# Antibody Fv variants against a RelE/ParE family toxin

A glutamate projects from a helix of the target, a type II toxin-antitoxin system RelE/ParE family toxin, into a cluster of hydrogen-bond donors on an antibody Fv. All structures and binding outcomes here are computed predictions, not measurements.

Target: MPNVKWTNKAQKQLRNIDSGDIEHVYEEGNALKNFPNVKKDIKALKGKGRKYRLRVGNYRLIFAWVKGDPVIIQIQAVLRRTSRTY

Starting Fv: VH: EVQLVESGAEVKKPGSSVKVSCKASGYTSDVKSLHWVRQAPGQGLEWMGGILLEISFAYYAQKFQGRVTITADESTSTAYMELSSLRSEDTAVYYCARLVGGNAYAFDVWGQGTTVTVSS VL: QSALTQPASVSGSLGQSVTISCTGTSSDVGDLKYVSWYQQHPGKAPNLMIYESNRGSGVSNRFSGSKSGNTASLTISGLQAEDEADYYCSSLKPKELLVFGGGTKLTVL

Modelled complex:
């Protein structure tokens, strides 16, 4: 079973989201331990190897499949949904 | 099955700090976060903050920002809540609690409560 | 002051049913997301009774929850003496985690 790991960058970004969303976003990211056998809003990032985007409400989680024994699902970023607002 | 056991009652003077503990036992792999809810005498319930144990990630109700610090020791499944600059209004029972999994936003396991009395 | 309003008290007779209301009164909690109900006897910790459409562990099917619009309801049927307690609702609070209602004292007559 894959281990889910959160990078220091991802943890810092998680701290900066709305606190009412923290538990939900964290739980959704950790559910990727079942990847690829999950029913989640996931899209592969074109041209980026084994990198993916999971959508959780107004947030996107960027994660990678990192080979190993066990495989690591690495959460690399927690981003707010892109808008034209600066 | 999970049980939460809290530290003993405290009597404190105004301006001091209190640190209470909450130790999870039983199926501790089912304890992903621990939270603190307080109740002043004759009053209702008030969420103060919580911590994601695996990554020691604490977050707080706005009312308590700057006065409360929650820490954890994942190896012992223990969380600690420290409330500083105590006032008489902080006299309360302080409960720790576990959230139900699956994004239910409900507390299904509670500690027995720690009574903190702030008096001169 | 609470964003969730509950009546201060309700009463009912043994064997009858009562309903306790919980109304979202502010713009951020008026949708009543993830409503839960807790029972608290004097000197004891709260006990989870209902979370959304589920009963807490070991909770009698005499307890049920419902929601319509910005009001959630806890219904207790077949009232027993031990049902006399304080009852709190809670709901998701954006930008924090949870907010609790002010509580309702149930008296069994």
């Amino acid at each position: 079973m894959p281990n889910v790991k959160w990078t220091n960058k991802a943890q810092k970004q998680l701290r900066n989201i709305d606190s009412g969303d923290i538990e939900h976003v964290y739980e959704e990211g950790n559910a990727l331990k079942n990847f690829p056998n999950v029913k989640k809003d996931i899209k592969a990032l074109k041209g980026k190897g084994r990198k993916y985007r999971l959508r959780v409400g107004n947030y996107r989680l960027i994660f990678a499949w990192v080979k190993g024994d066990p495989v690591i699902i690495q959460i690399q970023a927690v981003l707010r949904r892109t808008s034209r607002t600066y | 099955e999970v049980q939460l056991v809290e530290s003993g009652a405290e009597v404190k003077k105004p301006g001091s700090s209190v640190k209470v503990s909450c130790k999870a036992s039983g199926y501790t792999s089912d304890v992903k976060s621990l939270h603190w809810v307080r109740q002043a005498p004759g009053q209702g319930l008030e969420w103060m903050g919580g911590i994601l144990l695996e990554i020691s990630f604490a977050y707080y109700a706005q009312k308590f920002q700057g006065r409360v610090t929650i820490t954890a020791d994942e190896s012992t499944s223990t969380a600690y809540m420290e409330l500083s600059s105590l006032r008489s209004e902080d006299t309360a029972v302080y409960y720790c609690a576990r959230l139900v999994g699956g994004n239910a936003y409900a507390f299904d396991v509670w500690g027995q409560g720690t009574t903190v009395t702030v008096s001169s | 002051q609470s964003a969730l309003t509950q009546p201060a008290s309700v009463s009912g007779s043994l064997g009858q049913s009562v309903t306790i209301s919980c109304t979202g009164t502010s713009s951020d909690v008026g949708d009543l997301k993830y409503v839960s109900w807790y029972q608290q006897h004097p000197g004891k910790a709260p006990n989870l009774m209902i979370y959304e459409s589920n009963r807490g562990s070991g909770v009698s099917n005499r307890f049920s929850g419902s929601k319509s619009g910005n009001t959630a309801s806890l219904t207790i049927s077949g009232l027993q003496a031990e049902d006399e307690a304080d009852y709190y609702c809670s709901s998701l609070k954006p930008k924090e985690l949870l907010v609790f209602g002010g509580g309702t004292k149930l008296t069994v007559l």

Numbering is sequential along each chain; binder residues carry VH or VL, and unprefixed residues are the target's. The glutamate, E23, initially hydrogen-bonds to VH S33, VH H35 and VH Y59. CDR-H2 covers L14, I22 and Y26, CDR-H3 meets H24 and E27, and CDR-L3 follows D18 to G20. Each candidate is built on the template, the best design so far.

## VH Y105R and VL L97A

VH Y105R with VL L97A scores above the starting Fv and becomes the template. The tyrosine only grazes G20, E23 and H24, whereas arginine packs against H24. Alanine, like the leucine before it, makes little contact, but VL L92 now rests on G20. The smaller side chain may let CDR-L3 settle closer, though neither mutation is tested alone.

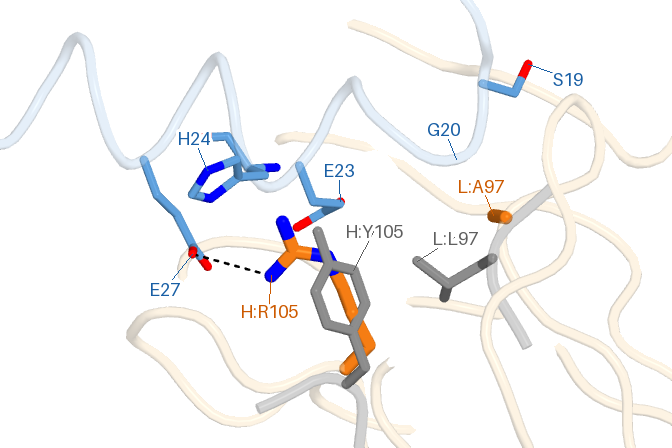
VH Y105R and VL L97A near G20, E23 and H24, with old side chains gray, new ones orange and target residues blue. The close-ups each come from a single predicted structure, whose polar contacts are dashed; the description keeps to bonds found in a majority of the models.

## VH N103Y and VL K95N

Pairing VH N103Y with VL K95N scores level with the template, which stays. Both original residues touch the target only lightly in this template. Tyrosine adds packing on H24 and E28 and a hydrogen bond to E28, while VL N95 gains a backbone hydrogen bond to D18. VH F57 loses contact with Q11, possibly offsetting these gains.

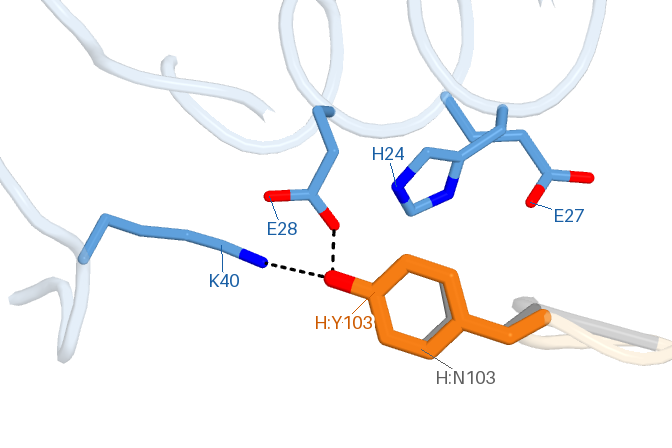
VH N103Y beside H24, E27 and E28.

## VH L52I/N103H

VH L52I/N103H scores about even with the template and is not kept. Isoleucine preserves the packing on Y26 and also reaches E23, while histidine lies against H24. VL A97 gains packing on S19 as VH F57 leaves Q11. VH position 52 appears to tolerate another aliphatic residue of the same size.

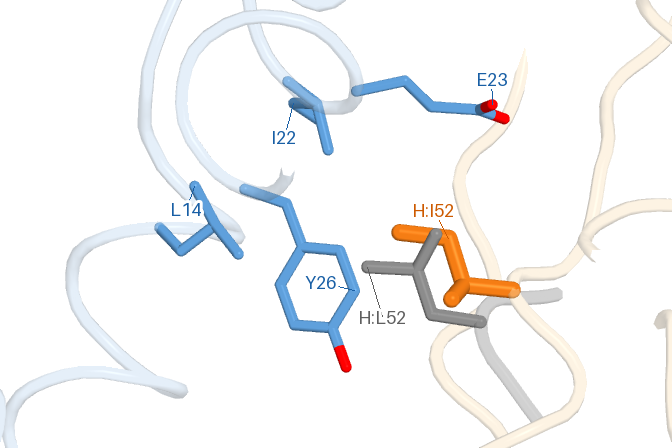
VH L52I among L14, I22, E23 and Y26.

## VH S33D/R105H

With VH S33D/R105H, the candidate scores below the template. Aspartate replaces a hydrogen bond to E23 with a nearby negative charge, which probably repels the glutamate. Histidine, shorter than arginine, gives up the packing on H24. Either change could account for the drop.

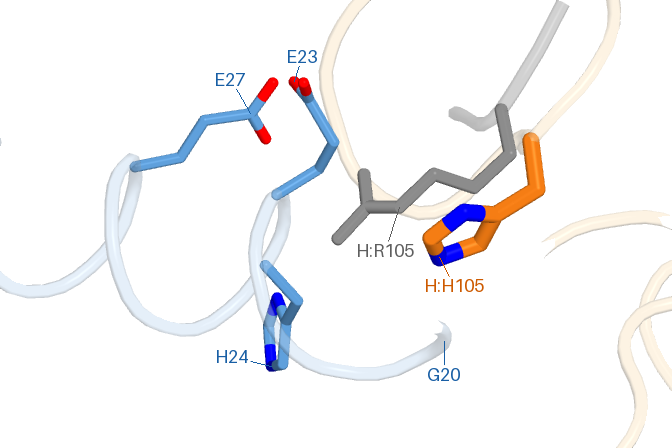
VH R105H near G20, E23, H24 and E27.

## VH Y59F/G101S

VH Y59F/G101S also scores below the template. Phenylalanine still covers I22, but it loses contact with S19 and has no hydroxyl to offer E23. Serine, like glycine, merely brushes E27, so the missing hydroxyl is the likelier cause, although it is not isolated.

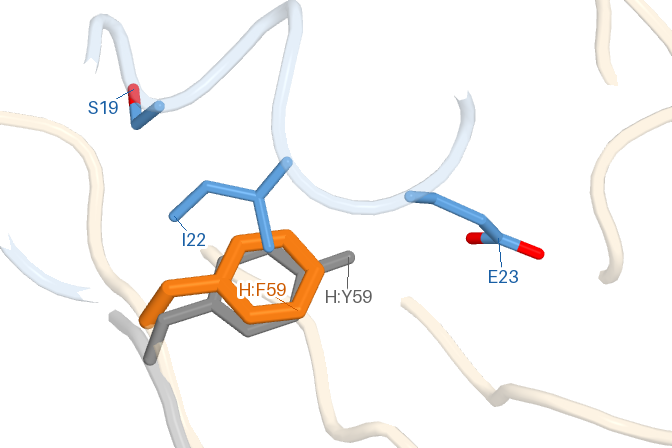
VH Y59F beside S19, I22 and E23.

## VH L52G and VL K95G

The candidate carrying VH L52G and VL K95G scores far below the template. Removing the leucine side chain nearly erases that position's contact with Y26; VL position 95 is peripheral before and after. The pose shifts, VH S33 trades E23 for E27, VH E54 loses its hydrogen bond to Y26, and VH F57 leaves Q11. New contacts from VH K32 to Y26 and VH L99 to E27 apparently fail to compensate. The glycines may also loosen both loops.

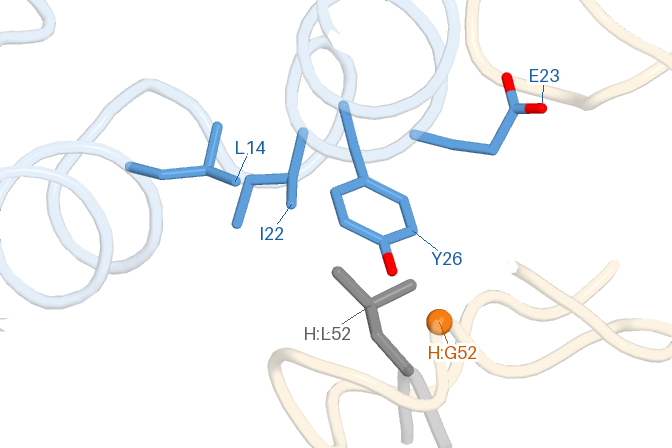
VH L52G near L14, I22, E23 and Y26.

## VH G102S and VL A97L

Together, VH G102S and VL A97L score below the template. Serine packs on E27, which glycine only skims, and leucine stays as lightly engaged with S19 and G20 as alanine. VL E96 gains a main-chain hydrogen bond with G20, while VH F57 loses Q11. These contacts do not clearly explain the result.

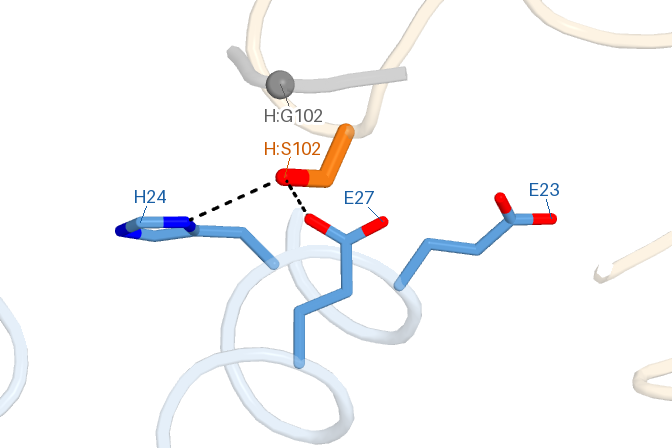
VH G102S near E23, H24 and E27, with the old binder laid onto the new pose.

## VH L52N/Y59R

VH L52N/Y59R scores far below the template. No reliable pose emerges, so the new contacts are unknown. In the template, leucine lies against Y26, and tyrosine covers S19 and I22 while bonding to E23. Polar and charged replacements plausibly suit the hydrophobic part of this surface poorly.

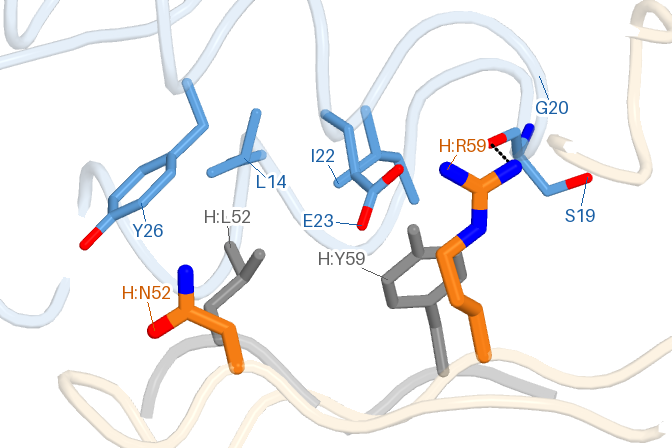
VH L52N/Y59R with S19, I22, E23 and Y26.

## VL K93A/E96D

VL K93A/E96D scores above the template and replaces it. Lysine hardly reaches G20, whereas the alanine backbone hydrogen-bonds to the backbone of G20. Aspartate, like glutamate, remains at the margin near S19. The benefit may come from loop geometry, to which either mutation could contribute.

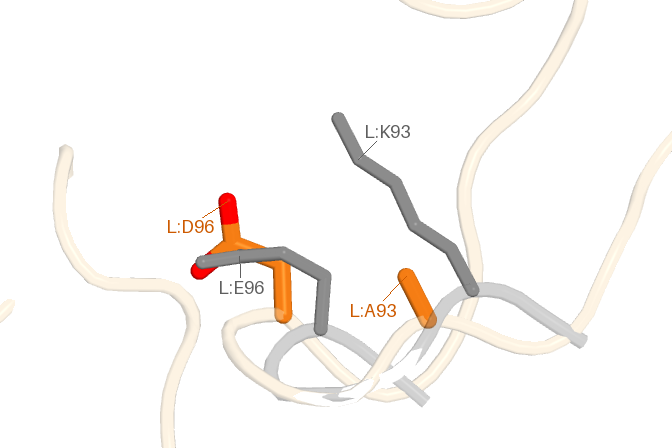
VL K93A/E96D, with no target residue close enough to be drawn.

## VH K32I and VL P94K

Adding VH K32I and VL P94K gives a candidate that scores above the template, and both carry forward. VH K32 has no consistent contact, but isoleucine packs against the ring of Y26. VL K94 keeps the proline's packing on D18 and its main-chain bond with S19. The added hydrophobic contact is a plausible explanation, though the pair is not separated.

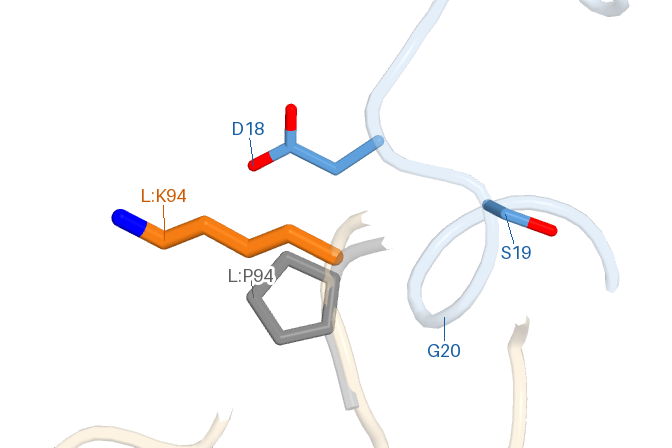
VL P94K beside D18, S19 and G20.

## VH Y59I and VL D96Y

VH Y59I combined with VL D96Y scores far below the template. The complex is too uncertain to assign contacts. Isoleucine cannot reproduce the tyrosine's hydrogen bond to E23, and a bulky ring may fit badly where aspartate just reaches S19.

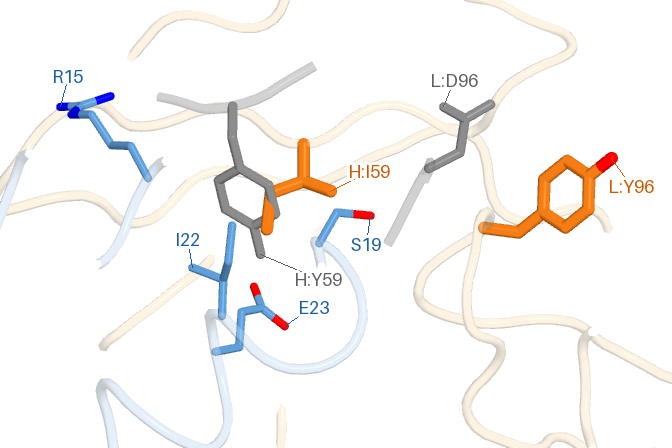
VH Y59I and VL D96Y with R15, S19, I22 and E23.

## VH R105Y and VL A97L

Restoring the starting residues through VH R105Y and VL A97L scores below the template. By now, arginine packs on H24, hydrogen-bonds to it and forms a salt bridge with E27; neutral tyrosine offers only a bond to the H24 backbone. Leucine loses the alanine's packing and backbone bond at S19. VH N103 picks up H24 and VH Y59 picks up S19, yet the comparison again favors the arginine and alanine pair.

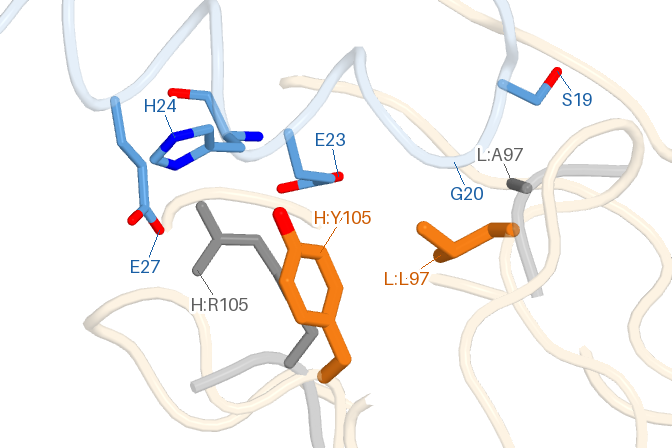
VH R105Y and VL A97L near S19, H24 and E27.

## VH H35Y and VL K94N

The VH H35Y and VL K94N candidate scores below the template. Tyrosine keeps the histidine's hydrogen bond to E23 and adds packing, and asparagine preserves the contacts with D18 and S19. The losses lie elsewhere: VH Y59 no longer bonds to E23, VH R105 to E27, or VL A97 to S19. The larger ring may crowd the arrangement around E23.

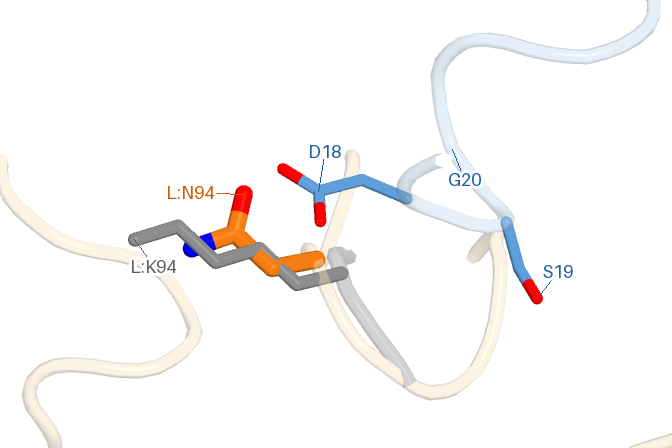
VL K94N beside D18, S19 and G20.

## VH Y59R/R105Y

VH Y59R/R105Y scores far below the template. VH R59 still covers I22, forms a salt bridge with E23 and bonds to S19, while VH Y105 abandons H24 and E27 for E23. Meanwhile VH S33 loses E23, and VH I55 and VH F57 both leave Q11. New partners for the glutamate seem not to repay disruption of the existing network.

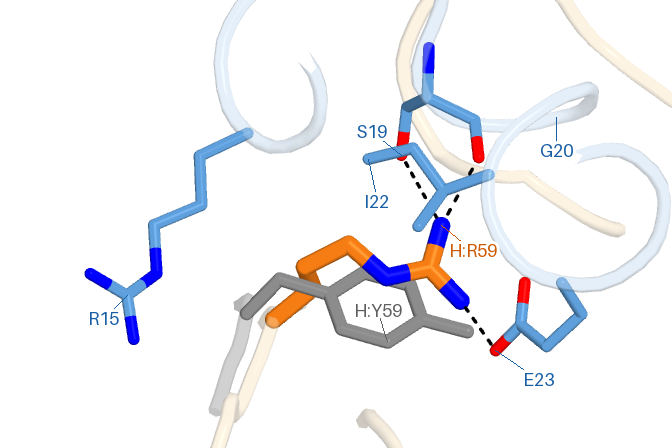
VH Y59R near S19, I22 and E23.

## VH F57H and VL D96E

With VH F57H and VL D96E, the Fv scores below the template. Histidine retains L14 and R15 but loses Q11 and I22, suggesting that this patch prefers the larger, less polar phenyl ring. Glutamate lacks even the aspartate's faint contact with S19. VL K94 gains bonds to D18 and G20, but VL A93, VL A97 and VH R105 lose hydrogen bonds.

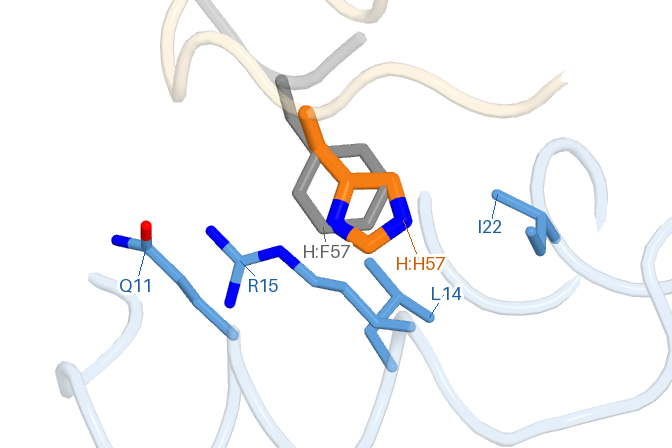
VH F57H among Q11, L14, R15 and I22.

## The resulting Fv

The best design carries VH K32I/Y105R and VL K93A/P94K/E96D/L97A. It scores far above the start, with a confidently predicted interface.

Final Fv: VH: EVQLVESGAEVKKPGSSVKVSCKASGYTSDVISLHWVRQAPGQGLEWMGGILLEISFAYYAQKFQGRVTITADESTSTAYMELSSLRSEDTAVYYCARLVGGNARAFDVWGQGTTVTVSS VL: QSALTQPASVSGSLGQSVTISCTGTSSDVGDLKYVSWYQQHPGKAPNLMIYESNRGSGVSNRFSGSKSGNTASLTISGLQAEDEADYYCSSLAKKDALVFGGGTKLTVL

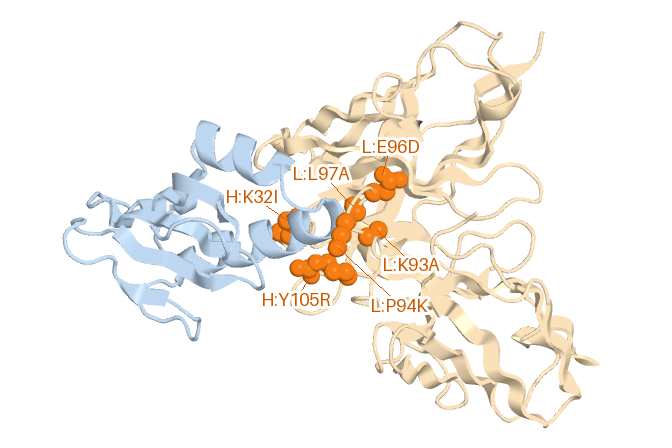
The whole final complex, with the target pale blue, the binder pale orange and side chains that differ from the start as orange spheres.

## What this target wants

Because mutations come in pairs, preferences at single positions are inferences. Around E23, the predictions favor the hydrogen-bond donors VH S33, VH H35 and VH Y59. The neighboring surface calls for hydrophobic side chains: aliphatic ones at VH positions 32, 52 and 55 against Y26, and VH F57 across Q11, L14, R15 and I22. A long, positive VH R105 suits H24 and E27. Along D18 to G20, main-chain bonds carry much of the contact, and the favored loop has small alanines at VL positions 93 and 97.

The predictions disfavor negative charge beside E23, extra bulk at VH position 35, glycine or asparagine at VH position 52, and every tested replacement of VH F57, VH Y59 or VH R105. Added contacts tend not to improve predicted binding when established ones are lost in exchange.